# A minibinder against a DUF1573 protein

The target is a DUF1573 domain-containing protein from Bacteroidales. The site combines exposed β-strands with neighbouring loops, offering aromatic, aliphatic and charged side chains as well as backbone groups available for hydrogen bonding.

Target sequence, possibly one domain of the protein: MRKFGTVSAVILLALTLASCSQEEGKKAKGDAIIAFAETNYEYGEIPFGGDGECEFFFRNTGETPLVLTHVKSTCGCTVPDWPHEPVKAGEQGIIRVSYDTQRVGFFKKSVYVYSNASNGAQRLYISGRVKPYDQEAVN

Starting binder, 84 residues in a helical fold: GSGGEYSEEDAREDEREDRRADRIPRRFARNFERIMEEFEREAGVEPPEDGSEEAEYEHYRRFNEFLQRMRERDPEEFERMIGQ

Predicted structure:
């Protein structure tokens, strides 16, 4: 009878020891991830004092709750509003942006979204043109 | 532009914020971990066990309340904490 069986036992033991050094059962859930449907909103032309509101839809495509810590615009002419409750994995949220349509002329503004998402801060853009005040339209 | 009000000052402010946003990307999660641990210490709570979505959500909801209270009470400390 050959002694090949004893060598096989040693190999199995070595493989077992290698497996014991693994902590595969301790993997934490993946991060929160924020994904916007669109990152650019084009108003086109807006009458003076017209509706300057728009919405940016996003989804938490990660595995843990998404917390938005703050949303910042580059000037006071742009006012963001964002959800202050966590957004569950797989759920959708909305960031609303209001532009001051008393500011005549072309505009392009950035809105920055900060969160615990592992894909980092997100940048949104709004752009358009506010028409000059039209005295005759008020009549 | 022919009548736009997108000034050079607006462009410079956008560039500054872009540079700031570029500096915070993937390291932001590390700051949240440290801040989450501080919340847990102050509230006397432990992280929820794996597998309970409701407990996890509630933990993050309470954490977000903690962040908002800190922002209201001490805005400078809040900015230091999330910006590091």

All structures and binding changes here are computed, and none is measured in the lab. Each mutant is made from the best design so far, the current lead, and compared with it.

## Helix 1 at the target's Gly120 loop

In helix 1 of the starting binder, Pro25 only grazes target Gly120. The replacement p.Pro25Val probably impairs binding, according to the prediction, and is dropped. Valine rests against target Tyr114, Gly120 and Ala121, but binder Asp10 and Glu17 lose their salt bridges to target Lys109 and Lys72, respectively. In this design, the distant losses may outweigh the local gain.

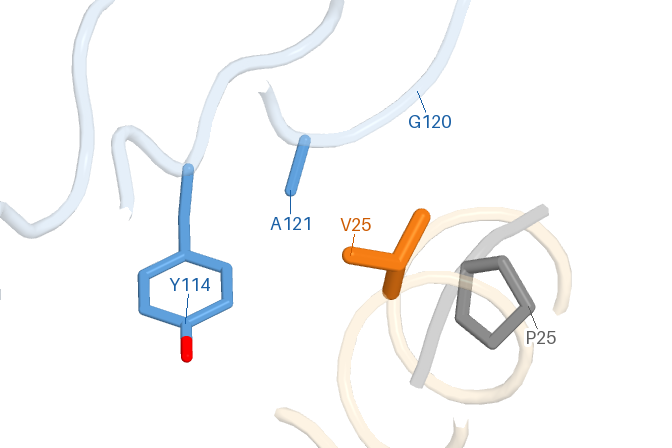
The replacement p.Pro25Val, with the old side chain gray, the new one orange, and target Tyr114, Gly120 and Ala121 blue. Throughout, dashed lines are the polar contacts of just the one model drawn; the discussion ignores those that don't recur across predictions.

## Helix 2 at the target's Pro65 and Pro86 loops

The replacement p.His59Arg changes a helix 2 residue with no stable target contact. Put simply, the binder is predicted to stick much more tightly, and this mutant becomes the current lead. Arg59 lies near target Lys29, a pairing of like charges that cannot explain the gain. The benefit may be indirect: binder Glu33 gains a salt bridge to that lysine, Phe32 reaches target Val67, and Tyr57 takes over from Glu56 against target Pro65.

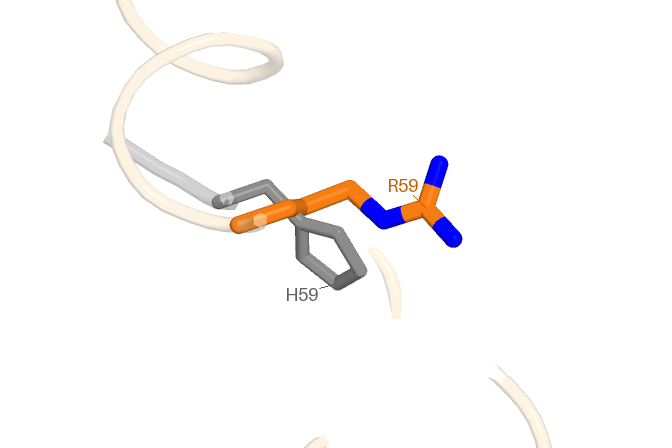
The replacement p.His59Arg, with no target residue near enough to be drawn.

The next mutant combines p.Gly3Glu, p.Tyr57Arg and p.Arg61Val. Gly3, in the binder's opening loop, brushes target Arg103. Tyr57 lies against target Pro65, Pro86 and Lys88 and hydrogen-bonds to the Pro86 backbone, while Arg61 leans on target Glu85 and Pro86. The model's output is severely impaired binding, with no reliable placement of the binder. Losing two side chains that cover target Pro86 is a plausible cause, though no replacement is tested alone.

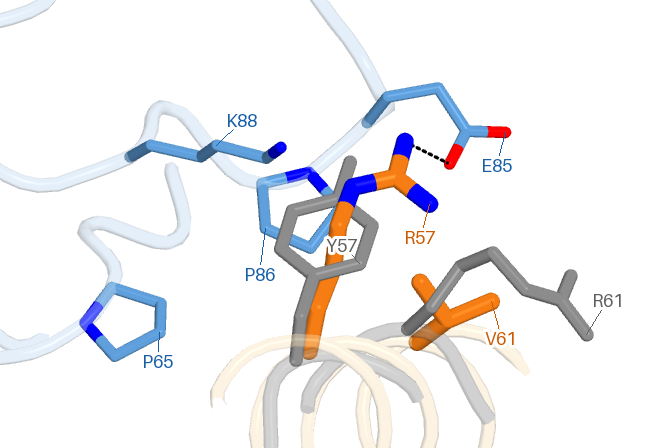
The replacements p.Tyr57Arg and p.Arg61Val with target Pro65, Glu85, Pro86 and Lys88.

Let's talk about p.Glu13Trp, p.Tyr60Asp and p.Asn64Trp together. Glu13 in helix 1 touches target Thr74, and Tyr60 covers target Pro65, Val67 and Pro86. Asn64 meets target Val67 and hydrogen-bonds to the backbone of target His84. The combination badly hurts predicted binding, and no trustworthy complex emerges. Aspartate would suit a nonpolar patch poorly, but either bulky tryptophan could also contribute.

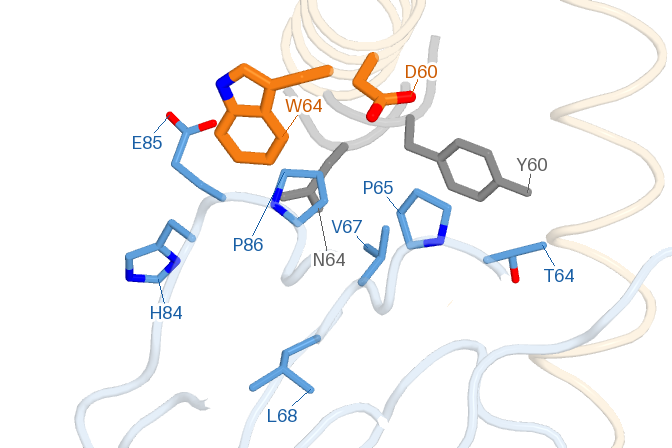
The replacements p.Tyr60Asp and p.Asn64Trp, overlaid on the earlier pose, with target Pro65, Val67, His84 and Pro86.

Applied alone to that same tyrosine, p.Tyr60Arg is predicted to be highly detrimental to binding. Again the binder cannot be placed with confidence, and the p.His59Arg design remains the current lead. Prolines stack well against aromatic rings, so a flexible, charged side chain is probably a poor substitute here.

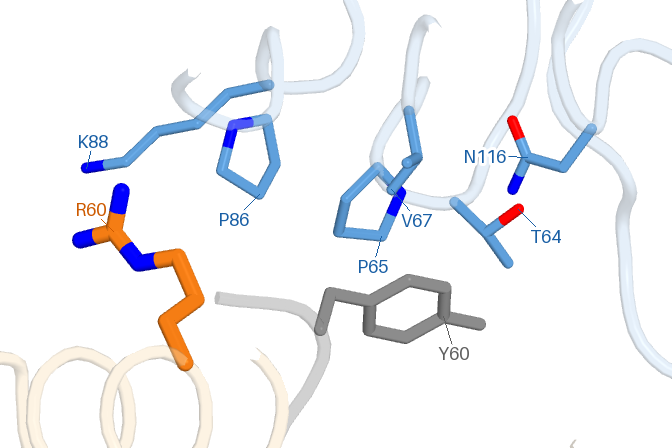
The replacement p.Tyr60Arg, overlaid on the earlier pose, with target Pro65, Val67 and Pro86.

## Both helices across the middle of the site

The replacement p.Pro25Thr returns to the helix 1 proline, which in the current lead sits against target Tyr114, Gly120 and Ala121. It probably improves binding, by a large computed margin, and is carried forward. Threonine contacts target Ser115, Gly120 and Ala121, while binder Arg26 settles against target Asn119 and Gly120 and hydrogen-bonds to the Asn119 backbone. Contacts with target Lys109, Thr74 and Lys72 are lost. Removing proline may let this stretch of helix fit the loop better, although the earlier valine result shows that removal does not always suffice.

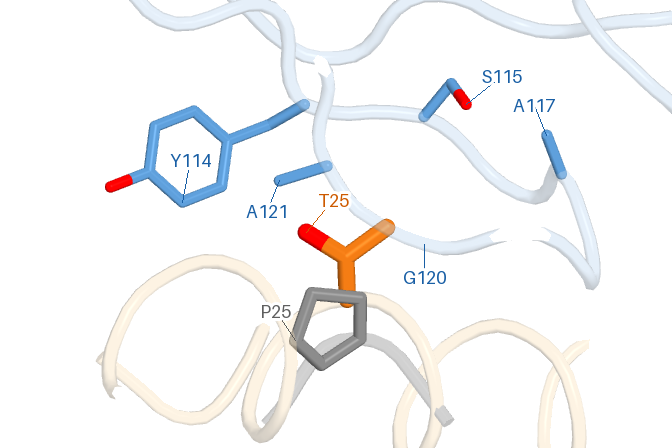
The replacement p.Pro25Thr, with the old binder overlaid on the new pose, beside target Tyr114, Ser115, Gly120 and Ala121.

Now take p.Glu17Phe, p.Glu38Ala and p.Asn64Tyr. In helix 1, Glu17 rests on target Tyr112 and Glu38 has no lasting partner on the target; Asn64 still holds target Val67 and His84. Put simply, this mutant is expected to stick far less tightly, and it is set aside. Phe17 adds target Tyr114, Ala38 makes only glancing contacts, and Tyr64 hydrogen-bonds to the backbones of target Leu68 and Pro83. However, binder Asp18 gives up contacts with target Tyr112 and Arg123 to binder Asp14. The larger rings may disturb the overall fit despite their added contacts.

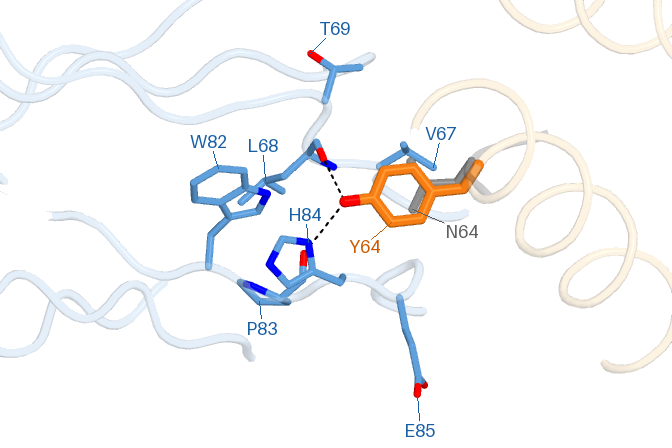
The replacement p.Asn64Tyr with target Val67, Leu68, Pro83, His84 and Glu85.

Farther along helix 2, Arg71 lies against target Trp82. The model's output for p.Arg71Ile is impaired binding, so arginine stays. Isoleucine touches target Thr69 instead, and binder Glu17 regains its salt bridge to target Lys72. A long, cationic side chain pairs well with tryptophan, and isoleucine probably lacks the reach.

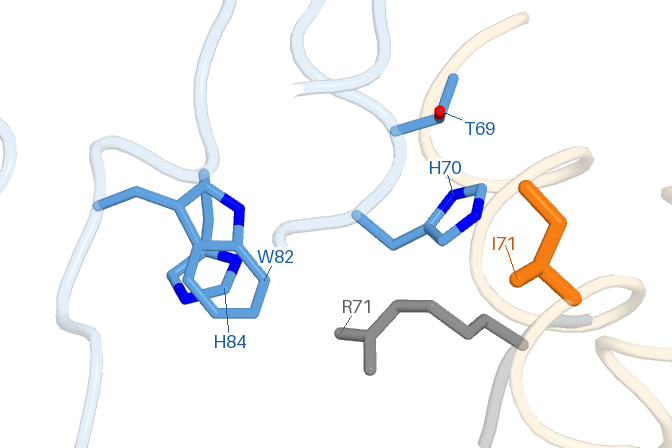
The replacement p.Arg71Ile with target Thr69, His70, Trp82 and His84.

Let's turn to p.Asn31Gln, p.Phe66Lys and p.Gln68Asn. Of the three original residues, only Gln68 in helix 2 steadily engages the target, through a hydrogen bond to its Thr69 backbone. The trio leaves predicted binding about the same and is not kept. Asn68 bonds to the backbone of target His84 instead, and the other two positions remain uninvolved. One backbone bond may simply stand in for another.

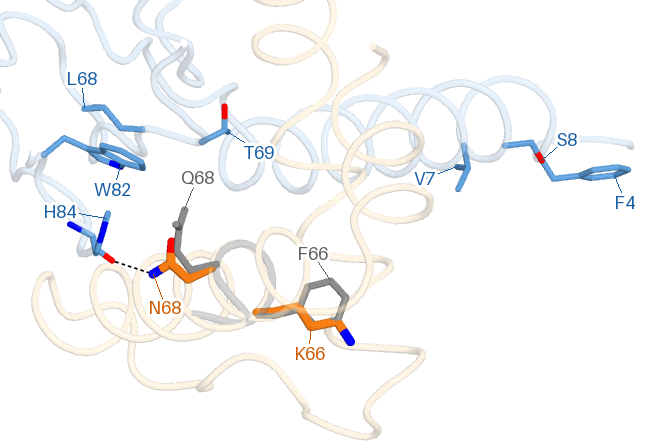
The replacements p.Gln68Asn and p.Phe66Lys with target residues including Leu68, Thr69, Trp82 and His84.

Another mutant joins p.Ala29Val, p.Glu37Arg and p.Tyr60Leu. In helix 1, Ala29 sits against target Asn116 and Glu37 has no regular target contact; Tyr60 covers the target's proline-rich patch. Applied to the current lead, the set is predicted to be strongly detrimental. The binder shifts: Leu60 retains only target Pro65, Val29 skims target Ser115 and Ala117, and Arg37 stays unengaged. Binder Arg26 also loses its hydrogen bonds to target Ser118 and Asn119. The missing ring, crowding at position 29, or both could be responsible.

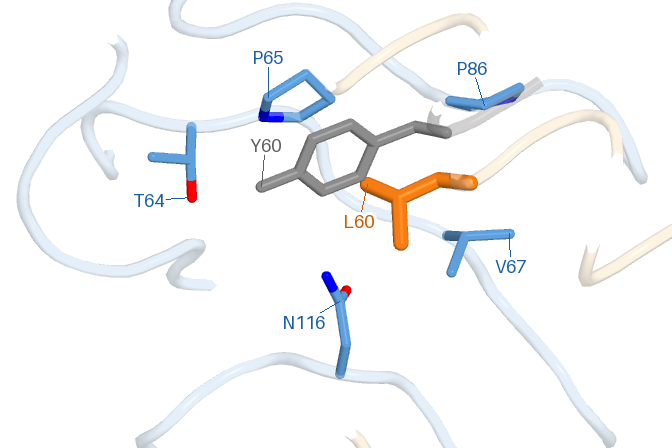
The replacement p.Tyr60Leu with target Pro65, Val67, Pro86 and Asn116.

## The binder's N-terminal stretch on the target's strands

Consider p.Asp18Phe, p.Glu49Gln and p.Met81Tyr. Asp18 in helix 1 hydrogen-bonds to target Tyr112 and forms a salt bridge with target Arg123. Glu49 in a loop and Met81 in helix 3 make no consistent target contact. This combination probably improves binding, the model indicates, and all three replacements enter the current lead.

Phe18 spreads over target Tyr112, Ala121, Gln122 and Arg123. Meanwhile binder Asp14 takes up the hydrogen bond to the tyrosine, and both it and binder Glu15 pair with the arginine. The ring thus seems to add packing while its neighbours inherit the polar work. Gln49 and Tyr81 remain unengaged, but their contribution cannot be excluded.

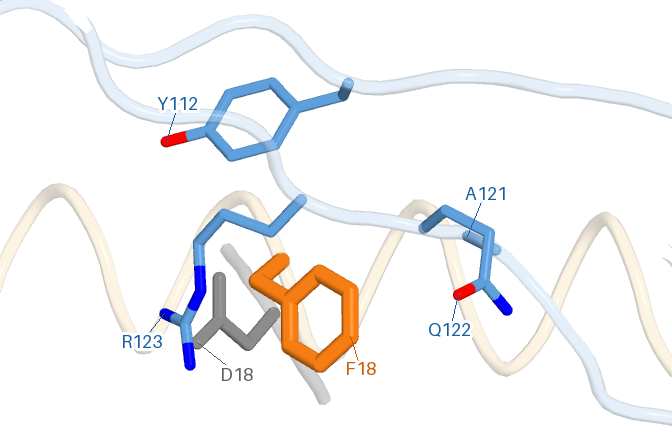
The replacement p.Asp18Phe with target Tyr112, Ala121, Gln122 and Arg123.

In the binder's opening loop, Tyr6 leans on target Lys108. Put simply, p.Tyr6Ile leaves the modelled binder sticking much as before, and it is not adopted. Isoleucine meets the same lysine, suggesting that this contact needs no aromatic ring.

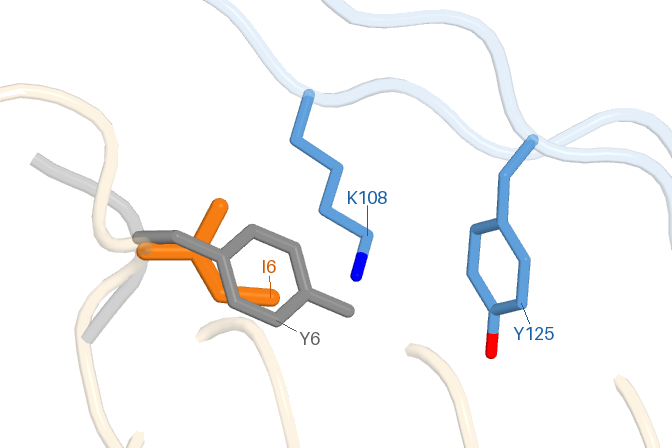
The replacement p.Tyr6Ile with target Lys108 and Tyr125.

Nearby, binder Gly4 just reaches target Phe106. The model's output for p.Gly4Glu is essentially unaltered binding, so glycine stays. Glutamate makes the same faint contact, as might be expected at the edge of an interface.

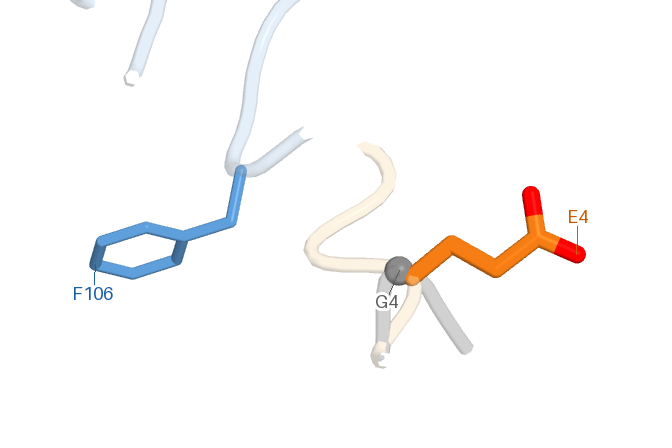
The replacement p.Gly4Glu with target Phe106.

Let's look at p.Glu15Ile, which replaces one of helix 1's salt-bridge partners for target Arg123. It hardly changes predicted binding and is not retained. Isoleucine scarcely meets the arginine, but binder Asp14 still supplies a negative charge and now also leans on target Tyr125. The second salt bridge appears dispensable.

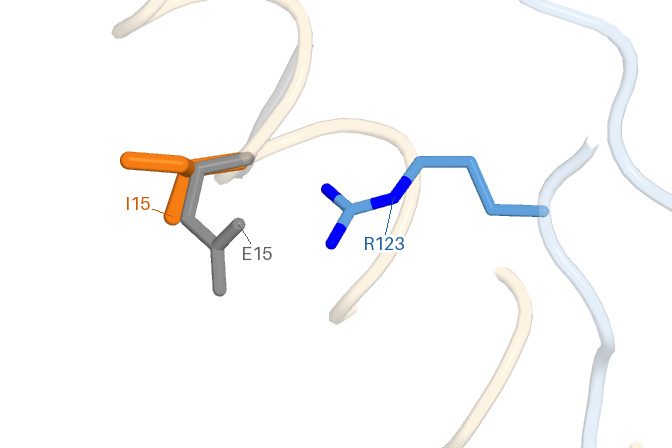
The replacement p.Glu15Ile with target Arg123.

## Polar and nonpolar contacts along both helices

In helix 2, Gln68 hydrogen-bonds to the backbone of target Thr69. Applied to the current lead, p.Gln68Gly is predicted to be neutral for binding, and glutamine is kept. Glycine offers no substitute contact, so the bond probably contributes little, which also fits the earlier result with asparagine.

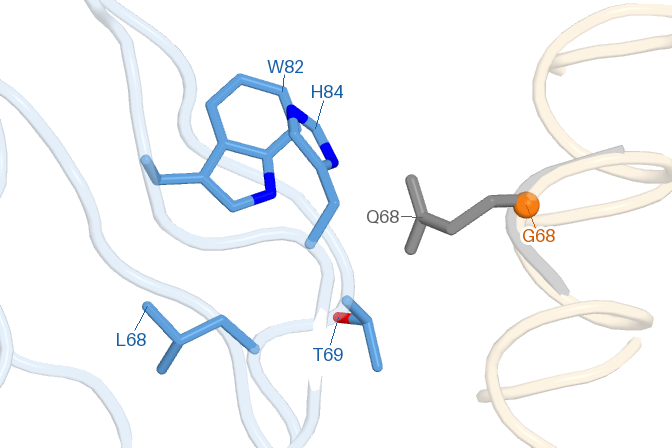
The replacement p.Gln68Gly with target Leu68, Thr69, Trp82 and His84.

In helix 1, Asp14 hydrogen-bonds to target Ser110, Tyr112 and Tyr125 and pairs with target Arg123. The replacement p.Asp14Tyr probably makes no real difference to binding, as computed, and is not taken forward. Tyrosine lies against target Thr74 and Ser110, bonds to the backbone of target Lys108, and keeps the main-chain hydrogen bond to target Tyr112. These contacts may offset the lost polar network.

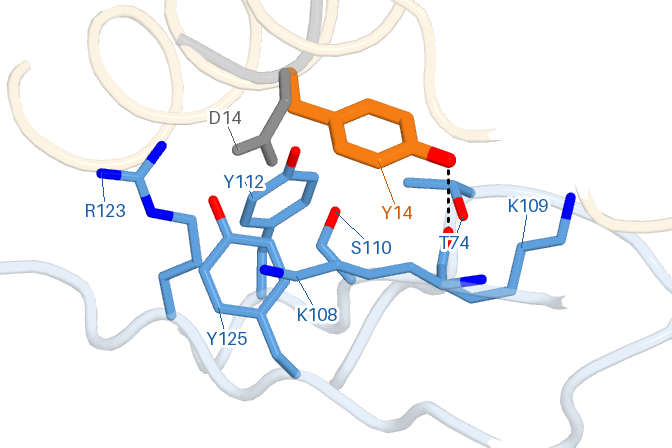
The replacement p.Asp14Tyr with target Thr74, Lys108, Ser110, Tyr112, Arg123 and Tyr125.

Farther along helix 1, Phe32 rests on target Val67 and Asn116. Put simply, the binder with p.Phe32Ala is expected to stick about as tightly as before, and the current lead stands. Alanine only brushes target Asn116, so this ring apparently carries little of the load.

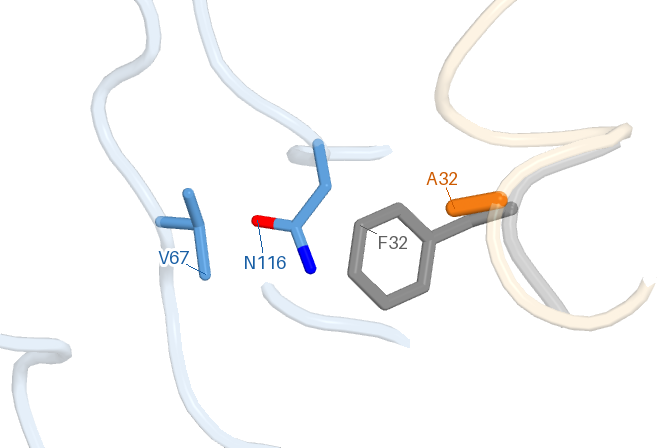
The replacement p.Phe32Ala with target Val67 and Asn116.

Binder Thr25 nestles against target Ser115, Gly120 and Ala121. The model's output for p.Thr25Val is roughly unchanged binding, and threonine stays. The similarly shaped valine contacts target Tyr114, Gly120 and Ala121, suggesting that the hydroxyl is unnecessary here. Yet valine fares worse than proline in the starting design, so its effect probably depends on the rest of the binder.

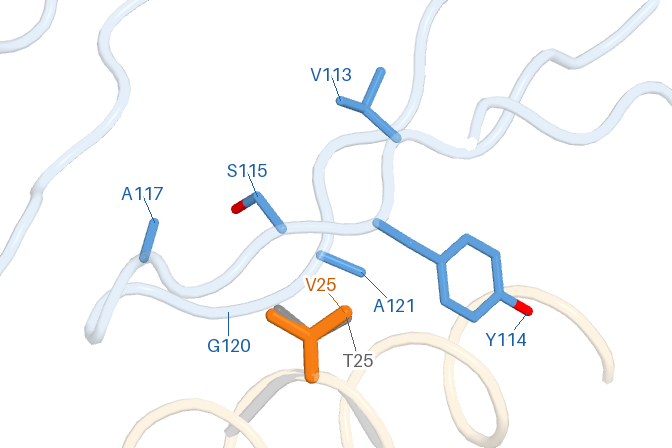
The replacement p.Thr25Val with target Tyr114, Ser115, Gly120 and Ala121.

## The whole interface

The best design overall carries p.Asp18Phe, p.Pro25Thr, p.Glu49Gln, p.His59Arg and p.Met81Tyr. Its interface is modelled with confidence, and its predicted binding is far better than that of the starting design.

Final sequence: GSGGEYSEEDAREDEREFRRADRITRRFARNFERIMEEFEREAGVEPPQDGSEEAEYERYRRFNEFLQRMRERDPEEFERYIGQ

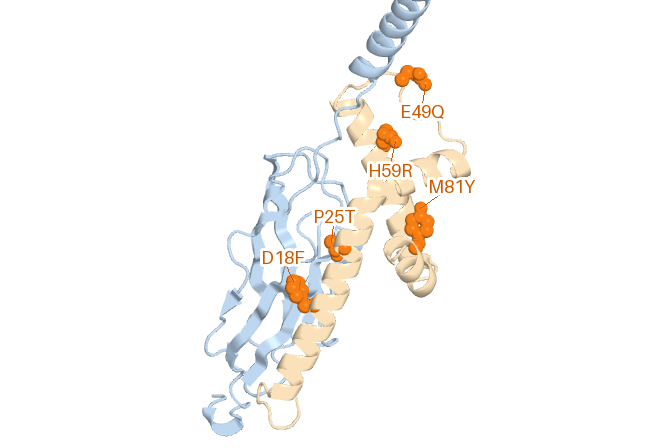
The final complex, with the target pale blue, the binder pale orange, and side chains that differ from the start as orange spheres.

On binder helix 2, the predictions favor Tyr60 against target Pro65 and Pro86, and a long Arg71 against target Trp82. They also favor Arg59, though its own contacts do not explain why. Keeping binder Tyr57, Arg61 and a small, polar Asn64 looks prudent, on the evidence of combined replacements only.

On helix 1, they favor a small β-branched residue at position 25 beside the target's Gly120 loop: threonine, or valine once the other changes are present. Binder Arg26 hydrogen-bonds to that loop, with a compact Ala29 close by. They also favor the combination that places aromatic Phe18 on target Tyr112 and Arg123, with an acidic neighbour for the arginine.

Binder positions 4, 6, 14, 15, 32 and 68 each tolerate the single replacement tried. The predictions argue against putting a charge at position 60, shortening Arg71 to isoleucine, or introducing bulky rings at positions 17 and 64 together. Extra local contacts are no guarantee of better predicted binding, so each replacement has to be judged across the whole interface.